Designing a minibinder against a DUF1905 protein

The target is a DUF1905 domain-containing protein from the Patescibacteria group, and the sequence shown may be one domain of it. All structures and outcomes here are computed, and none has been measured by experiment.

Target sequence: MKKVLVKKNLGKKVKKIKKYKLTLKVWKWPGDGAWHFVTLPKNLYTEIRGIHGKGMVPIRTTVYKTTWDNSLFPHTQSQSYILAIRKSVRNAEGIFEGDEIPVSFVLR

Starting design: MSARELVEAFLRALYRVLNAGGSGDDREDRRELRREAERVLESPEVREKYPKPAALAEEVVEDLRDYA

Computed backbone of the complex, before any changes:
């Protein structure tokens, strides 16, 4: 993949990885499906869209003690990305609609 | 299928794709998502009553145009 040198660690190639961290409010689409999301702010949409371009953005997300792979989905009209919170993560971490949760992720 | 049911089928398909690991083995899920997005967009009732899901469906069709 991409070759990156770090001054103090020449034994392995080290990828530069920006880690995004923010507190986001969980919202739910009404109905039986229980589909839970958080929405990224416009400044992160602008930045990440500039890096990735069009389409869904593969990410690795951590909330509390749980990490999983997923994708950001663009909503161009609102200049935002939505990030779905998988049921297994919600069950493991006790996450409900309306909660403000500490979300971190990296682009994959 | 009612307008609400079309939106819910689309959101179910979207949720599945968004929570996939993204390692390249989700092609069939992406095809299903595109199909459900097209069904949403073909419904005048959905486009009128559920403009936000319809806008997401438009994004899906554009992003997944190669997943016919």
């Amino acid at each position: 993949m991409k070759k990156v040198l770090v001054k103090k660690n020449l034994g392995k190639k080290v990828k530069k990885i920006k880690k995004y961290k923010l507190t986001l409010k969980v919202w739910k689409w009404p109905g039986d499906g229980a589909w839970h999301f958080v929405t990224l702010p416009k400044n992160l949409y602008t930045e990440i869209r500039g890096i990735h371009g069009k389409g869904m953005v593969p990410i690795r997300t951590t909330v509390y003690k749980t990490t999983w792979d997923n994708s950001l989905f663009p909503h161009t009209q609102s200049q935002s990305y939505i990030l779905a919170i998988r049921k297994s993560v919600r069950n493991a971490e006790g996450i409900f609609e309306g909660d403000e949760i500490p979300v971190s992720f990296v682009l994959r | 299928m009612s307008a609400r049911e079309l939106v819910e089928a689309f959101l179910r398909a979207l949720y599945r794709v968004l929570n996939a690991g993204g390692s390249g083995d989700d092609r069939e899920d992406r095809r299903e998502l595109r199909r459900e997005a097209e069904r949403v967009l073909e419904s005048p009732e959905v486009r009128e009553k559920y403009p936000k899901p319809a806008a997401l469906a438009e994004e899906v069709v554009e992003d997944l145009r190669d997943y016919a």

The 68-residue binder meets the target mainly with helices 1 and 4. On helix 1, Leu11 lies against the target's Trp29 and Trp35, Tyr15 against Trp35 and Phe37, and Leu14 and Leu18 against Phe73. Helix 4 runs from the target's Trp29 past Phe73 to Gly55 and Met56. Each candidate is made from the best design so far, called the current lead, and compared with it.

1. L11K and L18I alter helix 1, where Leu11 touches the target's Trp29 and Trp35, and Leu18 touches Met56, Ser71, Phe73 and Ala84. The pair is a predicted loss for binding. No reliable pose emerges. Lysine brings charge to an aromatic surface and isoleucine branches close to the backbone, so either could disturb the fit.

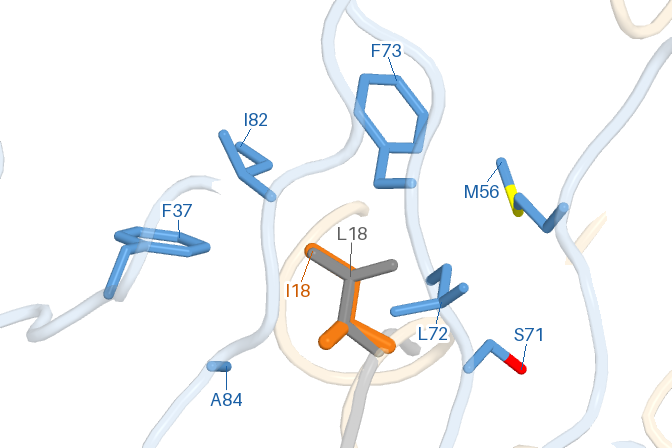
L18I near the target's Met56, Ser71, Phe73 and Ala84, with the old side chain gray, the new one orange and target residues blue. Here and below, any dashes link polar atoms that lie close in one sampled model; the text follows the consensus of the predictions, so the two can differ.

2. L14Q, R30L and L64F span three helices. Leu14 rests on the target's Phe73, while Arg30 grazes Met56 and Leu64 sits against it. The changes are expected to weaken binding greatly. The placement becomes uncertain, perhaps because polar glutamine is a poor partner for Phe73 or because phenylalanine crowds Met56.

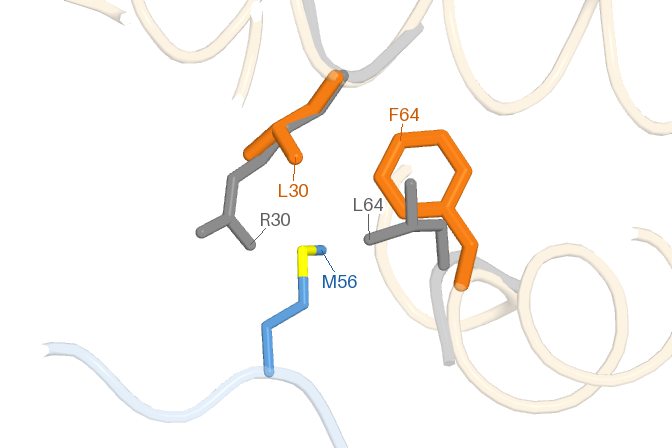
R30L and L64F beside the target's Met56, overlaid on the lead's pose.

3. R12L and L14A replace helix 1 residues that contact the target's Trp35 and Phe73, respectively. Against the current lead, the computed result is far worse. The model finds no convincing arrangement. Shorter side chains may leave both rings poorly covered.

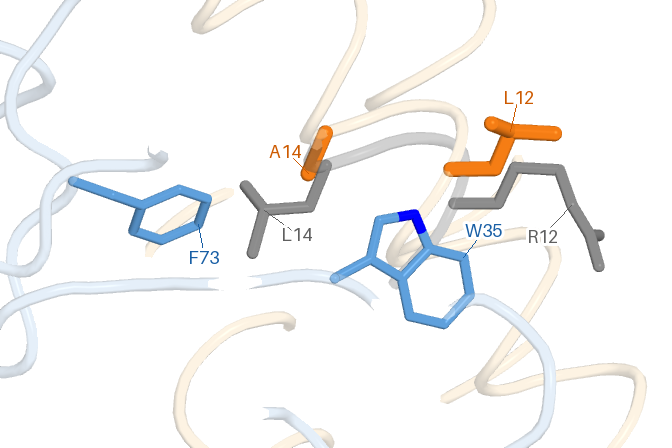
R12L and L14A with the target's Trp35 and Phe73.

4. G22D changes a loop residue with no steady target contact, and K52S a helix 4 residue that only brushes the target's His75. Together they are a large predicted loss for binding. The candidate has no dependable pose, which such marginal contacts do not explain.

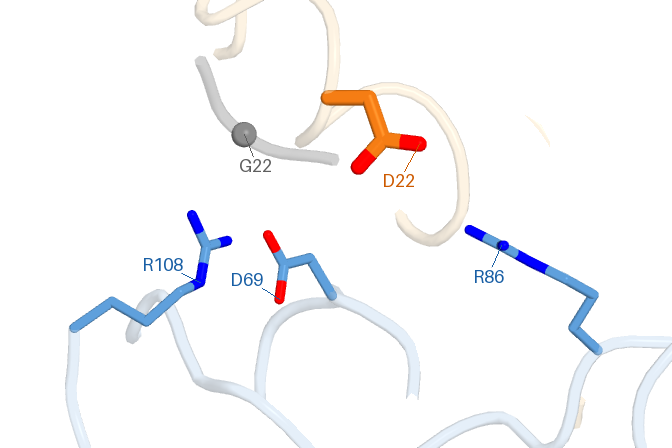
G22D near the target's Asp69, Arg86 and Arg108, overlaid on the lead's pose.

5. Y15L comes with R30Q and K52N, both at the interface's fringe. Tyr15 lies against the target's Trp35, Phe37 and Ala84 and hydrogen-bonds to the backbone of His36 and Ile85. This set is expected to weaken binding sharply. The pose is unresolved. Losing tyrosine is the likeliest cause, since leucine has neither its ring nor its hydroxyl.

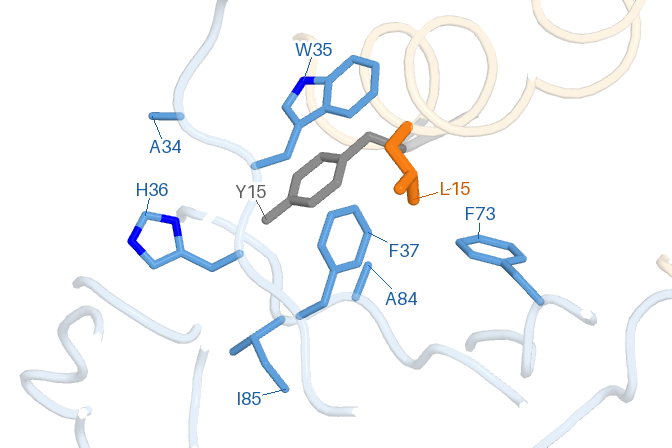
Y15L among the target's Trp35, His36, Phe37, Ala84 and Ile85.

6. L14I, L18K and Y50W replace Leu14 on the target's Phe73, Leu18 between Met56 and Phe73, and the loop residue Tyr50 on Trp29. The prediction puts this candidate far below the current lead. Its position on the target is unclear. Burying lysine at 18 is plausibly costly, though the other changes may contribute.

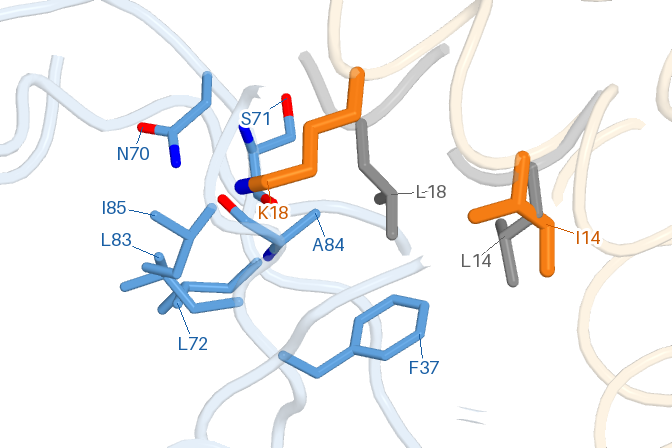
L18K and L14I near the target's Phe37, Ser71 and Ala84, overlaid on the lead's pose.

7. G22P alters the loop glycine, and E59D shortens a helix 4 glutamate that touches the target's Phe73 and hydrogen-bonds to Thr76. The pair is predicted to be about binding-neutral. Pro22 reaches the target's Asp69, while Asp59 keeps Phe73 and the Thr76 side chain but loses the bond to its backbone. These small effects may cancel, and neither change is kept.

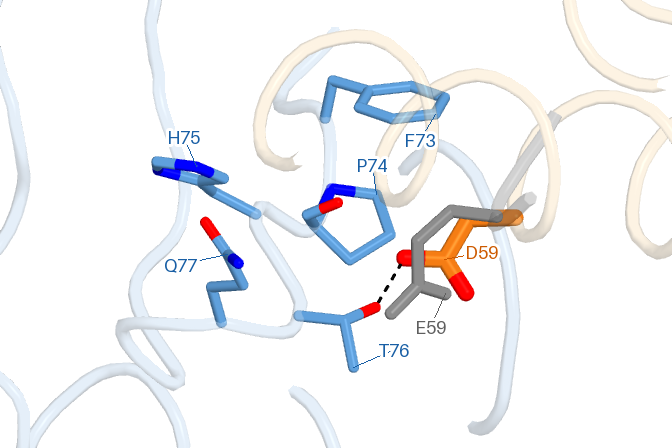
E59D beside the target's Phe73 and Thr76.

8. L11Q replaces the leucine on the target's Trp29 and Trp35, and N19W a loop asparagine that meets Arg86. The changes are expected to weaken binding. No trustworthy pose results. Position 11 again receives a polar group beside tryptophans, and the bulky Trp19 may also fit poorly.

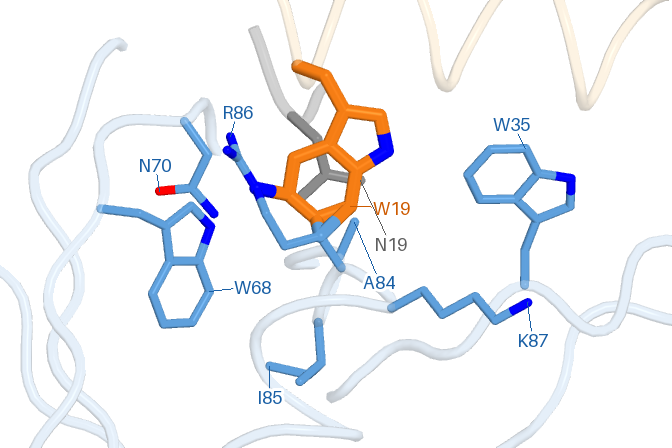
N19W near the target's Trp68, Asn70 and Arg86.

9. A20V enlarges a loop residue that skims the target's Asp69, Asn70 and Arg86, while E59M replaces the glutamate bonded to Thr76. Relative to the current lead, predicted binding is worse. The docking is uncertain. Methionine cannot reproduce the carboxylate's hydrogen bonds, which may account for the decline.

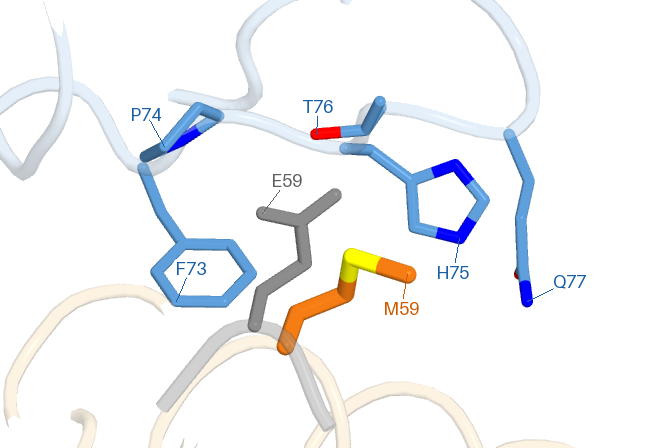
E59M with the target's Phe73, His75 and Thr76.

10. L14F and V17A alter helix 1, where Leu14 contacts the target's Phe73 and Val17 contacts Met56. The pair is a predicted gain for binding. Phe14 reaches Phe37 and Ile82 as well as Phe73, while Ala17 largely withdraws from Met56. The binder's Arg4 also gains a salt bridge to Asp32. The ring probably fills hydrophobic space that leucine leaves open, although its effect is not isolated. Both changes enter the lead.

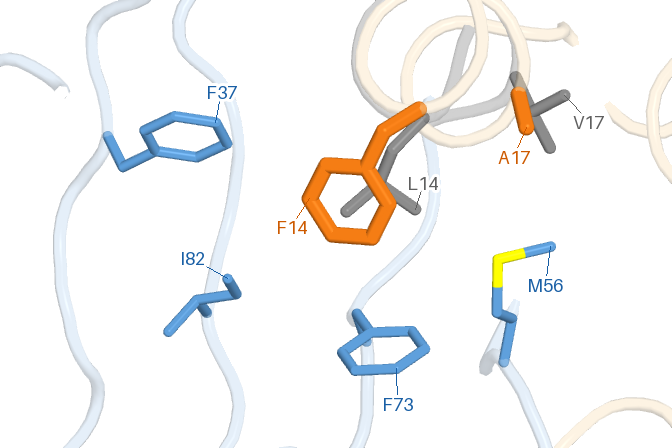
L14F and V17A with the target's Phe37, Met56, Phe73 and Ile82.

11. A17E replaces the alanine just reaching the target's Met56, and L56V shortens a helix 4 leucine spanning Trp29 and Phe73. They are expected to weaken binding. Glu17 finds no steady partner, Val56 loses Trp29, and the binder's Glu59 loses contact with His75 and Gln77. Valine seems too short to bridge the rings.

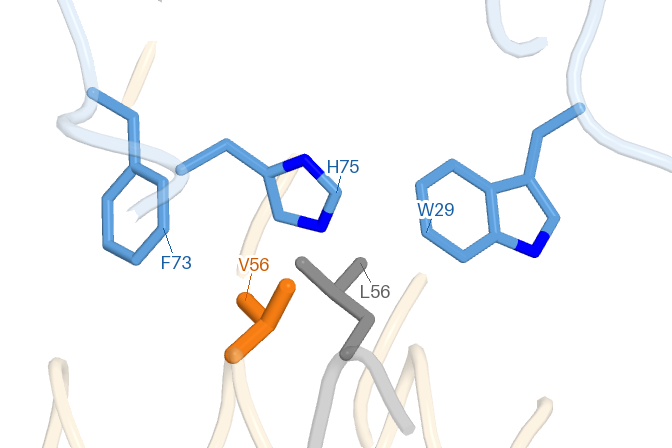
L56V with the target's Trp29, Phe73 and His75.

12. L11F, K52L and P53T surround the target's Trp29. Leu11 touches it and Trp35, while on helix 4 Lys52 grazes it and Pro53 rests against it. Compared with the current lead, the computed result is far better. Phe11 adds Phe37 to its partners, Thr53 hydrogen-bonds to Trp29, and Leu52 lightly touches Trp29 and Pro30. An unfavorable approach of the binder's Glu8 to Asp32 also disappears. Fuller aromatic packing and the new bond may share the credit, and all three changes are carried forward.

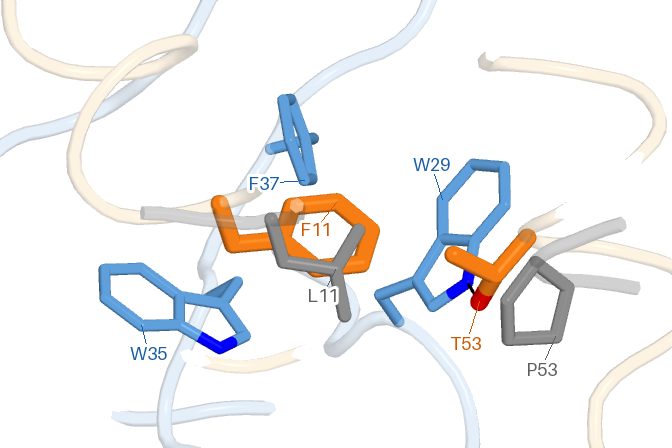
L11F and P53T with the target's Trp29, Trp35 and Phe37.

13. F11V, L56I and D63Y come together. Phe11 contacts the target's Trp29, Trp35 and Phe37, Leu56 spans Trp29 and Phe73, and Asp63 on helix 4 skims Gly55, Met56, Phe73 and Pro74. The set is a predicted loss for binding. Val11 no longer reaches Phe37, and the binder's Glu59 loses its bonds to Gln77. Ile56 adds His75, and Tyr63 packs broadly and bonds to Thr76, but these additions apparently cannot compensate.

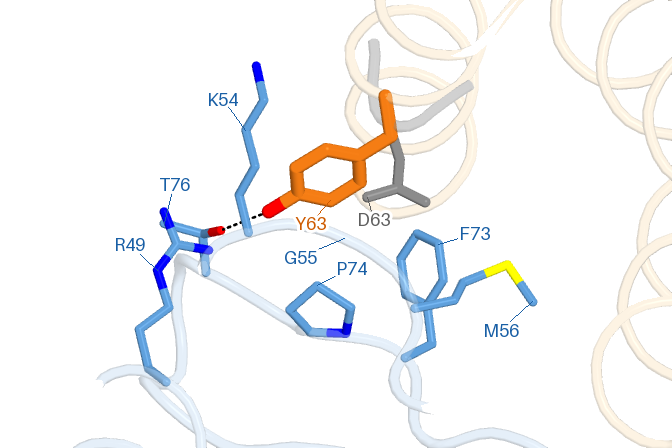
D63Y near the target's Lys54, Gly55, Phe73, Pro74 and Thr76.

14. F14W, Y15Q and L18S alter the center of helix 1. Phe14 touches the target's Phe37 and Phe73, Tyr15 lies along Trp35, Phe37, Ala84 and Arg86, and Leu18 meets Met56, Ser71 and Phe73. The changes are expected to weaken binding severely. Trp14 keeps its aromatic partners and adds Ile82, but Gln15 retains only Trp35, and Ser18 holds Ser71 only through backbone hydrogen bonds. The smaller, polar residues probably leave a hydrophobic surface uncovered.

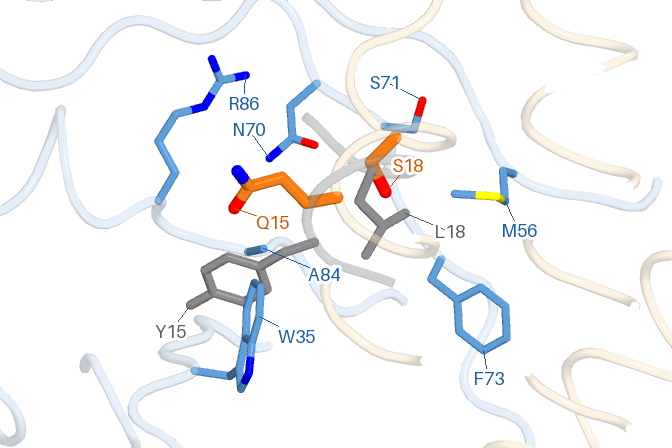
L18S and Y15Q with the target's Trp35, Met56, Ser71, Phe73 and Ala84.

15. Y15A removes the ring and hydroxyl that engage the target around Phe37, and E59D shortens the glutamate that now touches Phe73 and His75 and bonds to Thr76 and Gln77. Predicted binding is far worse than the current lead's. Ala15 touches only Trp35, while Asp59 keeps Phe73 and the Thr76 backbone. Since E59D appears in the roughly neutral candidate 7, the missing tyrosine is the stronger suspect.

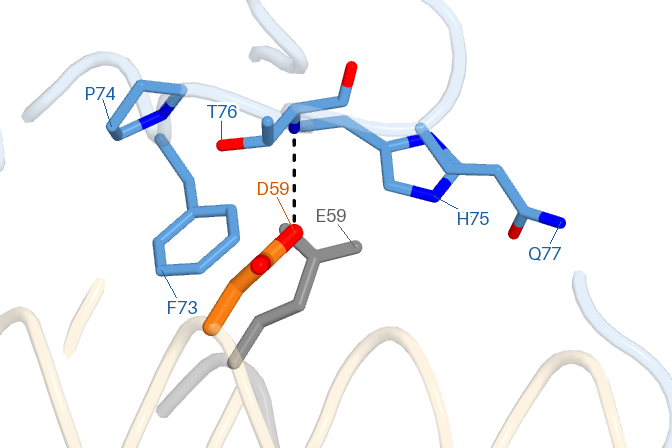
E59D alongside the target's Phe73, His75, Thr76 and Gln77.

16. E59D is paired with D63V on helix 4. Glu59 bonds to the target's Thr76 and Gln77, while Asp63 is only loosely in touch with Gly55, Met56, Phe73 and Pro74. The pair is a predicted gain for binding. Val63 settles against that whole patch, and Asp59 gives up His75 and Gln77 but bonds to both backbone and side chain of Thr76. A compact hydrophobic group likely suits this patch better than a carboxylate. Both changes join the lead.

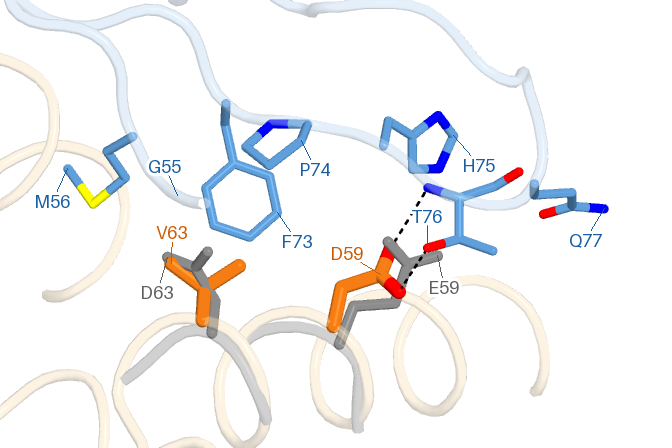
E59D and D63V with the target's Gly55, Met56, Phe73, Pro74 and Thr76.

17. R4Q, E8Q and F14W all lie on helix 1. Arg4 forms a salt bridge with the target's Asp32, Glu8 brushes Trp35, and Phe14 contacts Phe37, Phe73 and Ile82. The set is expected to weaken binding greatly. Gln4 and Gln8 hydrogen-bond to Asp32 and Trp35, respectively, and Trp14 keeps the same partners, but the binder's Tyr15 loses its hold on Ile85. The larger ring may displace its neighbor, and losing the salt bridge may add to the cost.

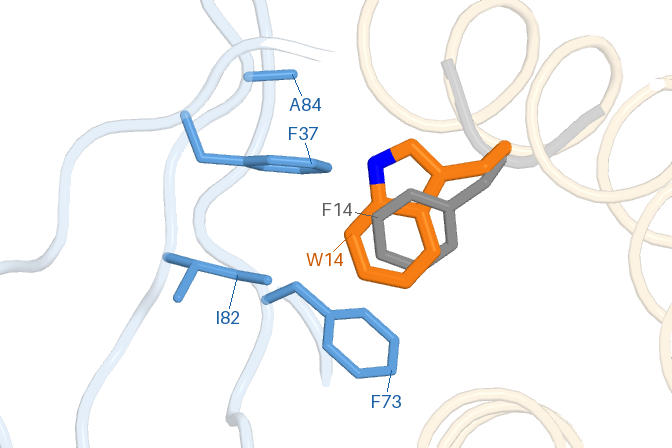
F14W among the target's Phe37, Phe73, Ile82 and Ala84.

The best design overall is candidate 16, which carries L11F, L14F, V17A, K52L, P53T, E59D and D63V. Its interface is modelled with confidence, and its predicted binding is far better than that of the starting design.

Final design: MSARELVEAFFRAFYRALNAGGSGDDREDRRELRREAERVLESPEVREKYPLTAALAEDVVEVLRDYA

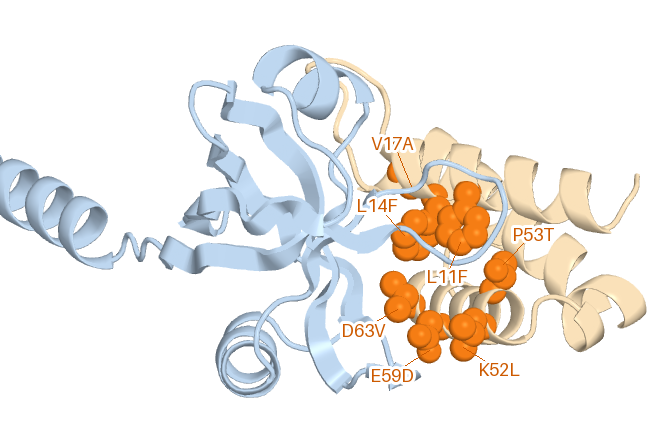
The whole final complex, with the target pale blue, the binder pale orange and side chains that differ from the start as orange spheres.

For this target, the predictions favor covering the aromatic surface of Trp29, Trp35, Phe37 and Phe73. On the binder's helix 1, that means phenylalanine at 11 and 14, tyrosine at 15 for both packing and hydrogen bonds to the target's backbone, and leucine at 18 against Met56 and Phe73. Arginine at 4 pairs with the target's Asp32.

On helix 4, they favor leucine at 52 and threonine at 53 beside the target's Trp29, leucine at 56 to bridge Trp29 and Phe73, a carboxylate at 59 for Thr76, and valine at 63 for the patch around Met56 and Pro74.

They disfavor polar or smaller side chains at binder positions 11, 14 and 18, tryptophan at 14, and any tested replacement of Tyr15. Because the changes always come in groups, each single-position preference remains an inference.